# Fitting a minibinder to the strands of an acetyltransferase

A protein surface built from β-strands and loops poses an awkward chemical problem. Its greasy side chains favor being covered, yet the polar groups between them give up water at a cost unless they find new partners. Such a patch was the site here, on a RimJ/RimL family protein N-acetyltransferase from Amorphus, or possibly one domain of it.

Target sequence: MEPCVDAWCEPLPLLTSRLSLMAVSRSDAAVLAALGNDFEIAKYTARLPYPLTEQAVANWLGSHGPTKTALKICRRSDGGILGVVGISQIAEGRGELGYWVGRQHWGQGIATEAAQAILDFGFEHRGFEWVEAACRVTNPASRRVIEKCGFQPCGNGLMHSVAVGGTVPIERYGLDRKTWGSLKRWARA

Starting minibinder: MKLKVKKVNRSKNVTKLILEDGTKIYYDIKGRPVFVYDKDANELDYTEEELKEIAKEVEEYLSQ

A model of the two together, with the target as the first chain:
């Protein structure tokens, strides 16, 4: 249903130097399934199943409500889909950041660039005062992304991973609006 | 095994122990399961019985 998507699409696409973050459509399901059908990606997430089928992506798209923003990460030069980044409201004024990037695109700063753009969106357009992020303790690449975005550690936790079929330990992080604002001012200098 | 604990970080549902050799132990507050990683965050391949012994030692340490 397009009206719910229109409520948050006015600032889209979110543009960075290399990326265009765009709403996911049903026509993207096959490409996203092929891109994310990788246990090395899925095992680091709570919700991504393995194998990742086109139907699973379609079900995920159908589960979106007004509190969830999930965007495809597209390369501006050729429109190629590189992954997904999202920010979801988990309580009044509180968001949760999530992302995954296709394995062939790792190590190029794509997740960090996409995460920074969606954080700007979350603080500026969704009115968040606080955003959370987490990563498995075994995922140093995601930890670096989270740290580069200015998040601070908030302790440890546990996550149920659909792909792993069980509970795994995670490191939890937070970023408040004031810190985000300070980091954004320095980045412009 | 004898735990040489360097640091303890307590959270709502999990307690993290950092050993002097850099080993990290995540203890589910319910006492099960225990997750053990080396200093570089590589998963260590312990048997179920070994994990039970580690959990018991963690519980003894934490009860002091």
């Amino acid at each position: 249903m397009e009206p719910c998507v229109d409520a948050w699409c006015e600032p889209l696409p979110l543009l960075t130097s290399r990326l265009s973050l765009m709403a996911v459509s049903r026509s993207d399901a096959a490409v996203l399934a092929a891109l994310g059908n990788d246990f090395e990606i899925a095992k680091y997430t709570a919700r991504l199943p393995y194998p990742l089928t086109e139907q699973a992506v379609a079900n995920w798209l159908g589960s979106h409500g007004p509190t969830k923003t999930a965007l495809k990460i597209c390369r501006r030069s050729d429109g190629g889909i590189l992954g997904v980044v999202g920010i979801s409201q988990i309580a009044e004024g509180r968001g949760e950041l999530g992302y995954w990037v296709g394995r062939q695109h790792w190590g190029q700063g794509i997740a960090t660039e996409a995460a920074q753009a969606i954080l700007d969106f979350g603080f500026e357009h969704r009115g968040f005062e606080w955003v959370e992020a987490a990563c498995r303790v075994t995922n140093p690449a995601s930890r670096r992304v989270i740290e580069k975005c200015g998040f601070q550690p908030c302790g440890n936790g546990l996550m149920h991973s659909v792909a792993v079929g069980g509970t795994v330990p995670i490191e939890r992080y937070g970023l408040d609006r004031k810190t985000w604002g300070s980091l954004k001012r320095w980045a412009r200098a | 095994m004898k735990l040489k604990v360097k640091k303890v970080n307590r959270s709502k549902n999990v307690t993290k122990l950092i050993l002097e050799d850099g080993t990290k132990i995540y203890y589910d507050i319910k006492g099960r399961p225990v997750f053990v990683y080396d200093k570089d965050a590589n998963e260590l391949d312990y048997t179920e019985e070994e994990l039970k012994e580690i959990a018991k030692e963690v519980e003894e340490y934490l009860s002091q």

All structures and binding outcomes below came from computation, with nothing measured at the bench. A script chose the mutations, and each variant was built on and compared with the best design so far, called the reference. The binder had 64 residues, so every higher residue number belongs to the target.

## 1. Position 26

The first variant had threonine in place of Tyr26, a residue on the binder's third strand that lay against the target's Val137, Asn156 and Pro169. Predicted affinity was lower, and the starting design remained the reference. No reliable binding arrangement emerged, perhaps because threonine was too short to span the surface that the ring had covered.

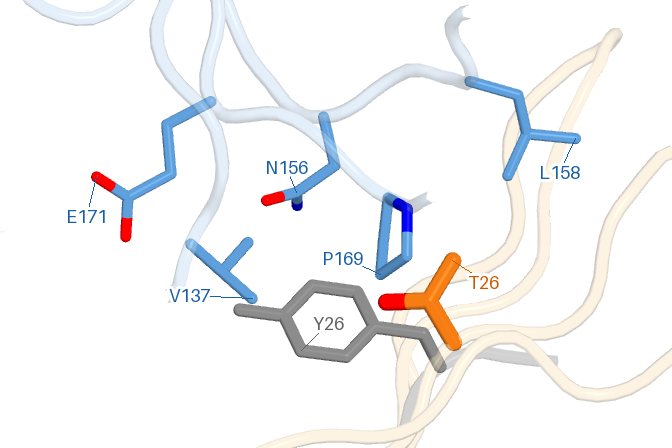
Threonine in place of Tyr26, overlaid on the earlier pose near Val137, Asn156 and Pro169, with the old side chain gray, the new one orange and target residues blue. These views use one predicted model apiece and draw its polar contacts as dashes; the text counts only contacts that most of the models share.

## 2. Positions 12 and 33

Next came isoleucine in place of Lys12, in a loop, and lysine in place of Pro33, on the fourth strand. Neither original residue touched the target consistently. Predicted affinity was much higher, making this the reference.

The new residues made no consistent contact either, although the binder's Val14 now also reached the target's Leu158. The contacts explained little of so large a gain, and neither mutation could be credited alone.

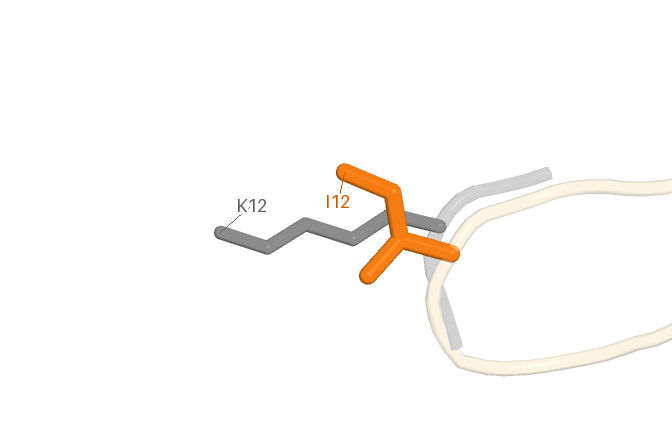
Isoleucine in place of Lys12, with no target residue near enough to draw.

## 3. Positions 9, 26 and 37

This variant put tyrosine in place of Asn9, lysine in place of Tyr26 and arginine in place of Tyr37. Asn9 had no regular partner, while both tyrosines rested on the target's Val137 and Pro169, and Tyr37 also met Thr138.

Predicted affinity fell sharply, with no trustworthy pose, and the mutations were dropped. Trading rings for flexible, charged chains probably suited this largely nonpolar patch poorly.

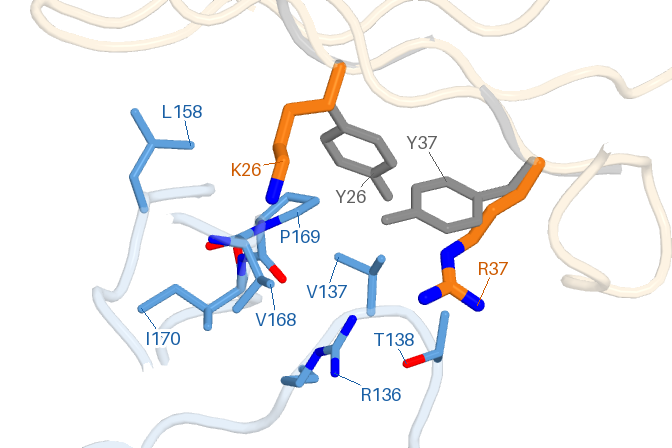
Lysine in place of Tyr26 and arginine in place of Tyr37, overlaid on the earlier pose near Val137, Thr138 and Pro169.

## 4. Positions 11, 14 and 35

Threonine went in place of Ser11, and alanine in place of both Val14 and Phe35. Ser11 had hydrogen-bonded to the backbone of the target's Asn156. Val14 had covered Asn156, Gly157 and Leu158, and Phe35 had covered Thr167, Val168 and Pro169.

The result was a far lower predicted affinity, so the reference stood. The binder could not be placed with confidence, plausibly because the alanines removed hydrophobic bulk from separate parts of the interface.

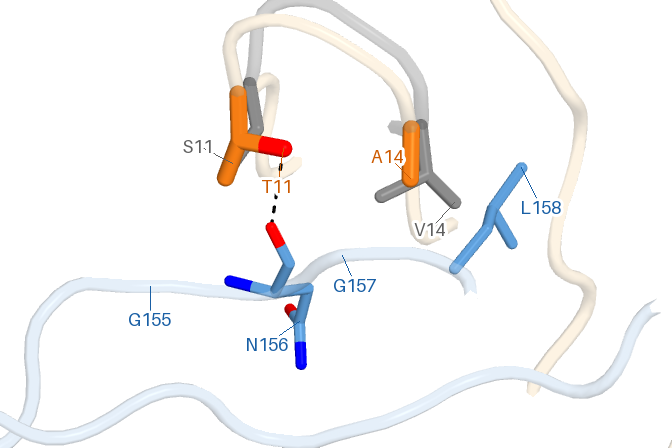
Alanine in place of Val14 and threonine in place of Ser11, beside target residues Gly155 to Leu158.

## 5. Position 41

Threonine was tried in place of Ala41, a loop residue that only grazed the target's Val137 and Thr138. Predicted affinity rose, and the mutation was kept. Thr41 packed against both residues, suggesting that its extra bulk closed a small gap.

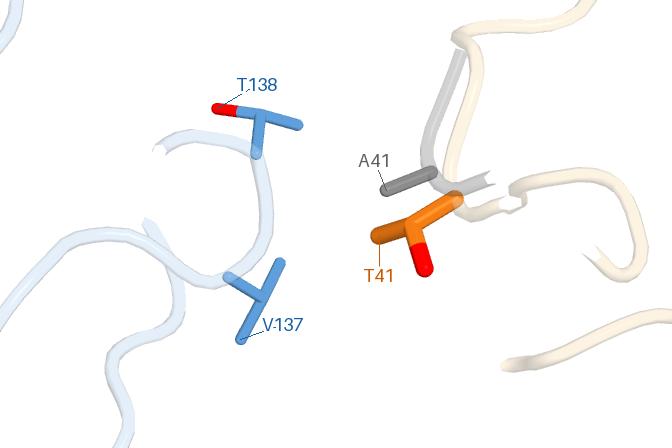
Threonine in place of Ala41, next to the target's Val137 and Thr138.

## 6. Position 26

Here alanine stood in place of Tyr26, which had been lying across the target's Val137, Asn156 and Pro169. The variant was discarded with much lower predicted affinity and no dependable pose. Together with the threonine result, this suggested that the position needed a large side chain to bridge those residues.

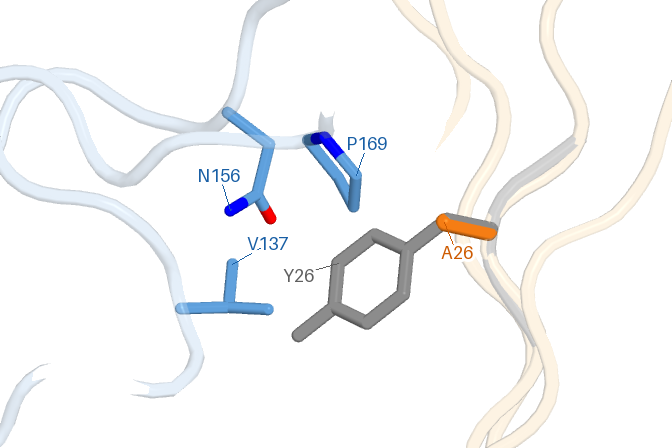
Alanine in place of Tyr26, overlaid on the earlier pose by Val137, Asn156 and Pro169.

## 7. Position 37

The sole mutation was aspartate in place of Tyr37, the fourth-strand residue covering the target's Val137, Thr138 and Pro169. Predicted affinity dropped steeply, and the tyrosine stayed.

Asp37 made no lasting contact, and the binder's Thr41 lost its hold on Val137 and Thr138 as well. A short, water-loving carboxylate was probably a poor cover for this surface, and the ring may also have helped seat the nearby loop.

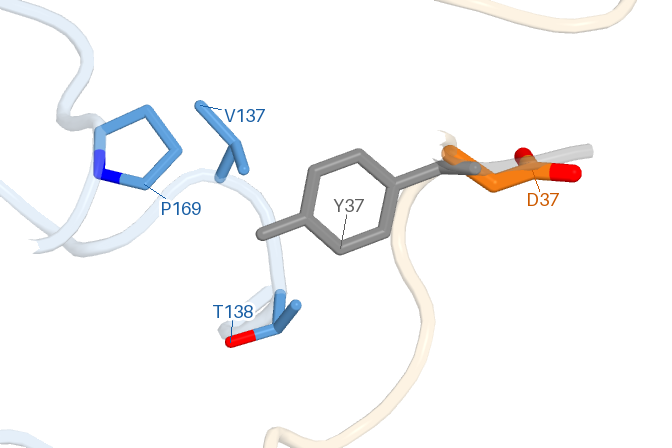
Aspartate in place of Tyr37, shown with the target's Val137, Thr138 and Pro169.

## 8. Position 23

On the third strand, isoleucine went in place of Thr23, which had no stable contact with the target. Predicted affinity was about the same, and the mutation was not adopted. Ile23 found no partner either, so its greasier side chain apparently had nothing on the target to cover.

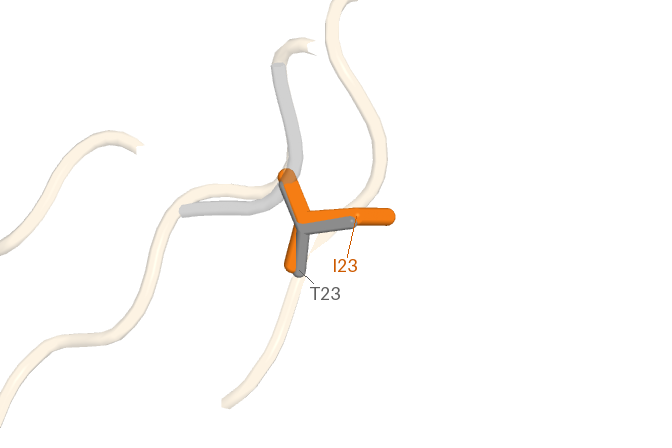
Isoleucine in place of Thr23, with no target residue in drawing range.

## 9. Positions 13, 16 and 35

This variant combined histidine in place of Asn13, glutamate in place of Lys16 and serine in place of Phe35. Asn13 had leaned on the target's Leu158, Lys16 had brushed Asn156, and Phe35 had spanned Thr167 to Pro169.

A much lower predicted affinity left the reference unchanged, and the pose was uncertain. Losing the Phe35 ring was a likely cause, as in variant 4, though neither variant isolated it.

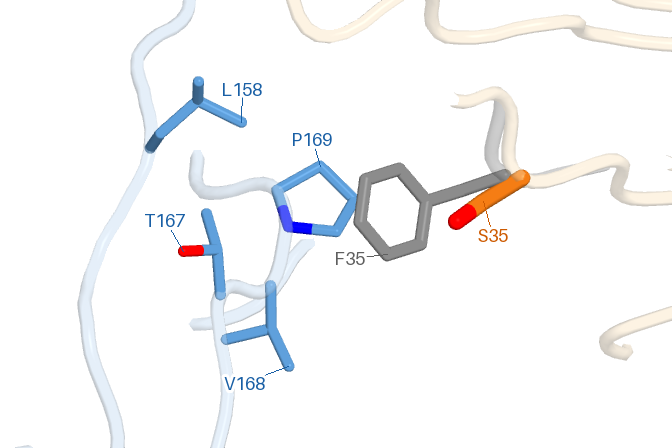
Serine in place of Phe35, overlaid on the earlier pose near Thr167, Val168 and Pro169.

## 10. Position 56

In the binder's helix, arginine was put in place of Lys56, which did not regularly meet the target. Predicted affinity hardly moved, and lysine was retained. Arg56 preserved the charge and likewise made no steady contact.

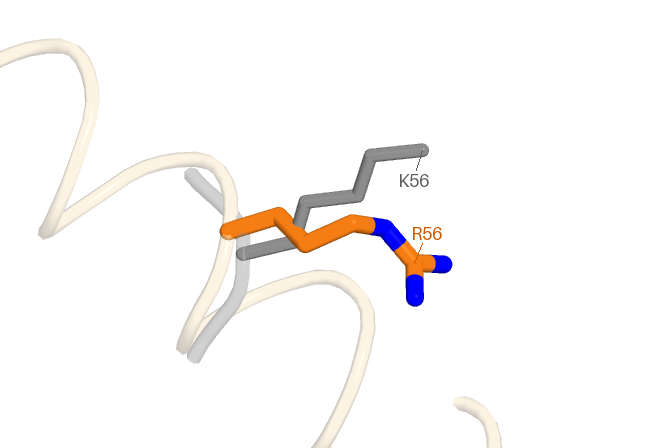
Arginine in place of Lys56, with no target residue close enough to show.

## 11. Positions 11, 13 and 42

Glycine went in place of both Ser11 and Asn13, and lysine in place of Asn42. Ser11 had hydrogen-bonded to the target's Asn156 backbone and Asn13 had touched Leu158, while Asn42 had no consistent partner. Predicted affinity was higher, and this became the reference.

The glycines only skimmed those target residues, and Lys42 stayed unengaged. Between the glycines, however, Ile12 gained a backbone-to-backbone hydrogen bond with Asn156 and packed against Arg172. Glycine allows backbone angles that other residues resist, so the loop may have settled into a closer fit, although the mutations were not tested separately.

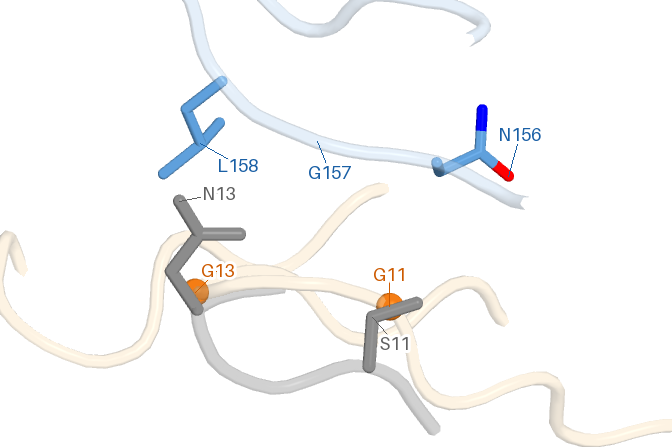
Glycine in place of Ser11 and Asn13, beside the target's Asn156, Gly157 and Leu158.

## 12. Positions 13 and 31

The next pairing was histidine in place of Gly13, which lightly touched the target's Leu158, and glutamate in place of Gly31, which had no steady contact. Predicted affinity came out lower, so both glycines stayed.

His13 barely met Leu158, Glu31 found no partner, and Ile12 lost both its hydrogen bond to Asn156 and its packing on Arg172. That fitted the idea that the loop's shape depended on Gly13, without excluding an effect at position 31.

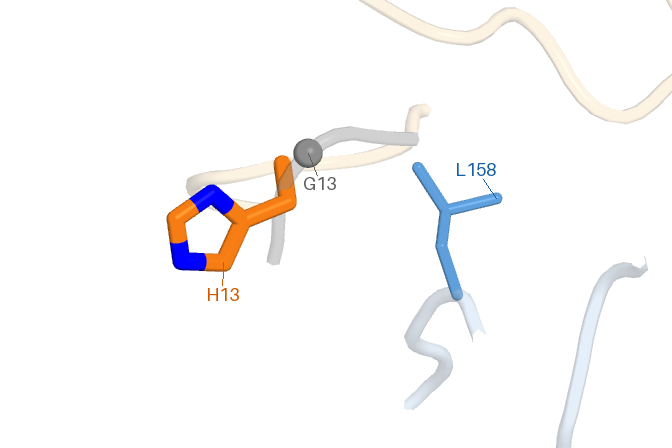
Histidine in place of Gly13, near the target's Leu158.

## 13. Position 4

Aspartate was placed in the binder in place of Lys4, a loop residue without regular target contact. Predicted affinity was essentially unchanged, and the reference held. Asp4 also stayed out of the interface, which probably explained why reversing the charge mattered so little.

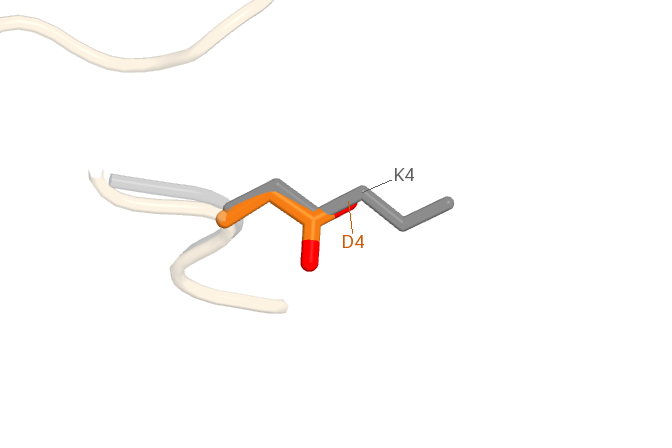
Aspartate in place of Lys4, with no target residue near enough to appear.

## 14. Positions 11, 12 and 14

This variant carried leucine in place of Gly11, valine in place of Ile12 and threonine in place of Val14. Gly11 had grazed the target's Asn156, Ile12 had engaged Asn156 and Arg172, and Val14 had covered Asn156 to Leu158.

Predicted affinity was far lower, no convincing pose was found, and the variant was set aside. Leucine may have constrained the loop, valine shortened the reach toward Arg172, or threonine brought a hydroxyl into a nonpolar contact.

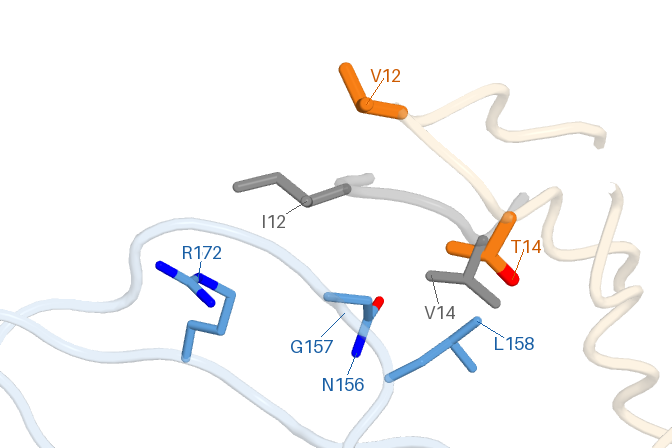
Threonine in place of Val14 and valine in place of Ile12, with the target's Asn156, Gly157, Leu158 and Arg172.

## 15. Position 9

On the first strand, glutamate went in place of Asn9, which had no persistent contact. With a higher predicted affinity, the variant took over as the reference. Glu9 just reached the target's Asn156, too faint a contact to explain the gain convincingly.

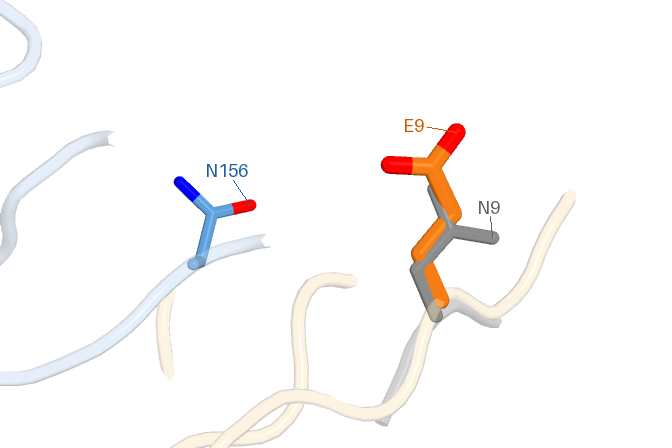
Glutamate in place of Asn9, near the target's Asn156.

## 16. Positions 11, 26 and 37

Arginine went in place of Gly11, phenylalanine in place of Tyr26 and isoleucine in place of Tyr37. Gly11 had skimmed the target's Asn156. Both tyrosines had covered Val137 and Pro169, with Tyr26 also on Asn156 and Tyr37 on Thr138. Predicted affinity was much lower, and none of these mutations was kept.

Phe26 preserved the tyrosine's contacts, Arg11 met the target's Gly155, and the binder's Glu43 gained a salt bridge to Arg136. However, Ile37 missed Pro169, Thr41 lost Val137, and Ile12 lost both Asn156 and Arg172. Those losses pointed more toward positions 11 and 37 than 26.

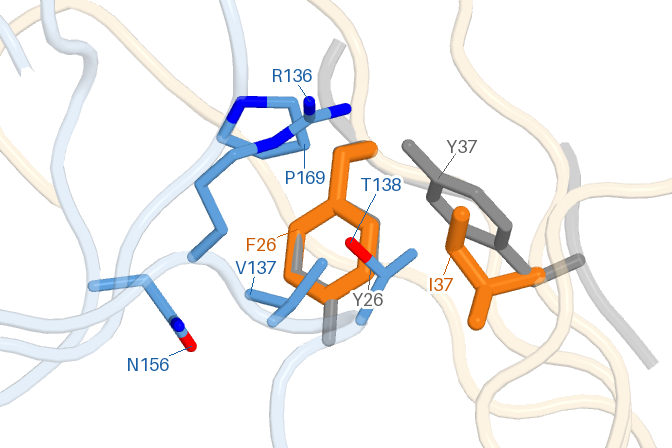
Phenylalanine in place of Tyr26 and isoleucine in place of Tyr37, among the target's Arg136, Val137, Thr138, Asn156 and Pro169.

## What this target wants

The best design was variant 15, with a confidently modelled interface and much higher predicted affinity than the start. It had accumulated Glu9, Gly11, Ile12, Gly13, Lys33, Thr41 and Lys42.

Final sequence: MKLKVKKVERGIGVTKLILEDGTKIYYDIKGRKVFVYDKDTKELDYTEEELKEIAKEVEEYLSQ

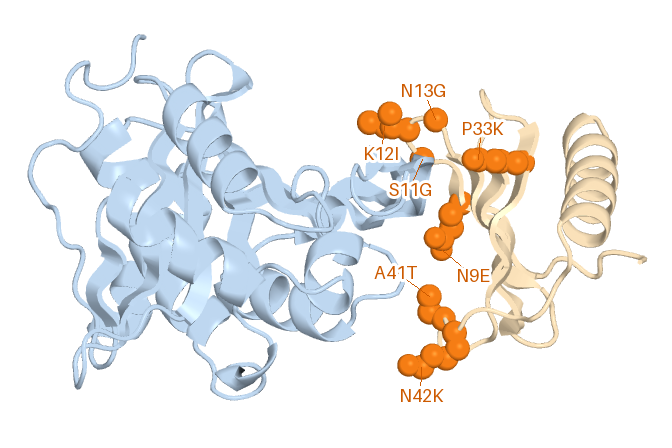
The final complex, with the target pale blue, the binder pale orange and side chains that differ from the start as orange spheres.

The predictions favored broad aromatic side chains at binder positions 26, 35 and 37, gathered around the target's Pro169 and extending to Val137 and Val168. The evidence was firmest for Tyr26 and Tyr37, each of which was mutated alone. Threonine suited position 41, against Val137 and Thr138. Nonpolar Val14 covered Asn156 to Leu158, and Asp28, which was never varied, also rested on Leu158.

They also favored glycines flanking Ile12, whose backbone bonded to the target's Asn156 while it packed against Arg172. Glutamate at 9 and the pairing of Ile12 with Lys33 helped for less evident reasons, while the swaps at 4, 23 and 56 made little difference. By these predictions, a designer should avoid small or charged replacements for the aromatic rings and bulky residues at 11 and 13, and should not count on a new salt bridge to repay lost packing.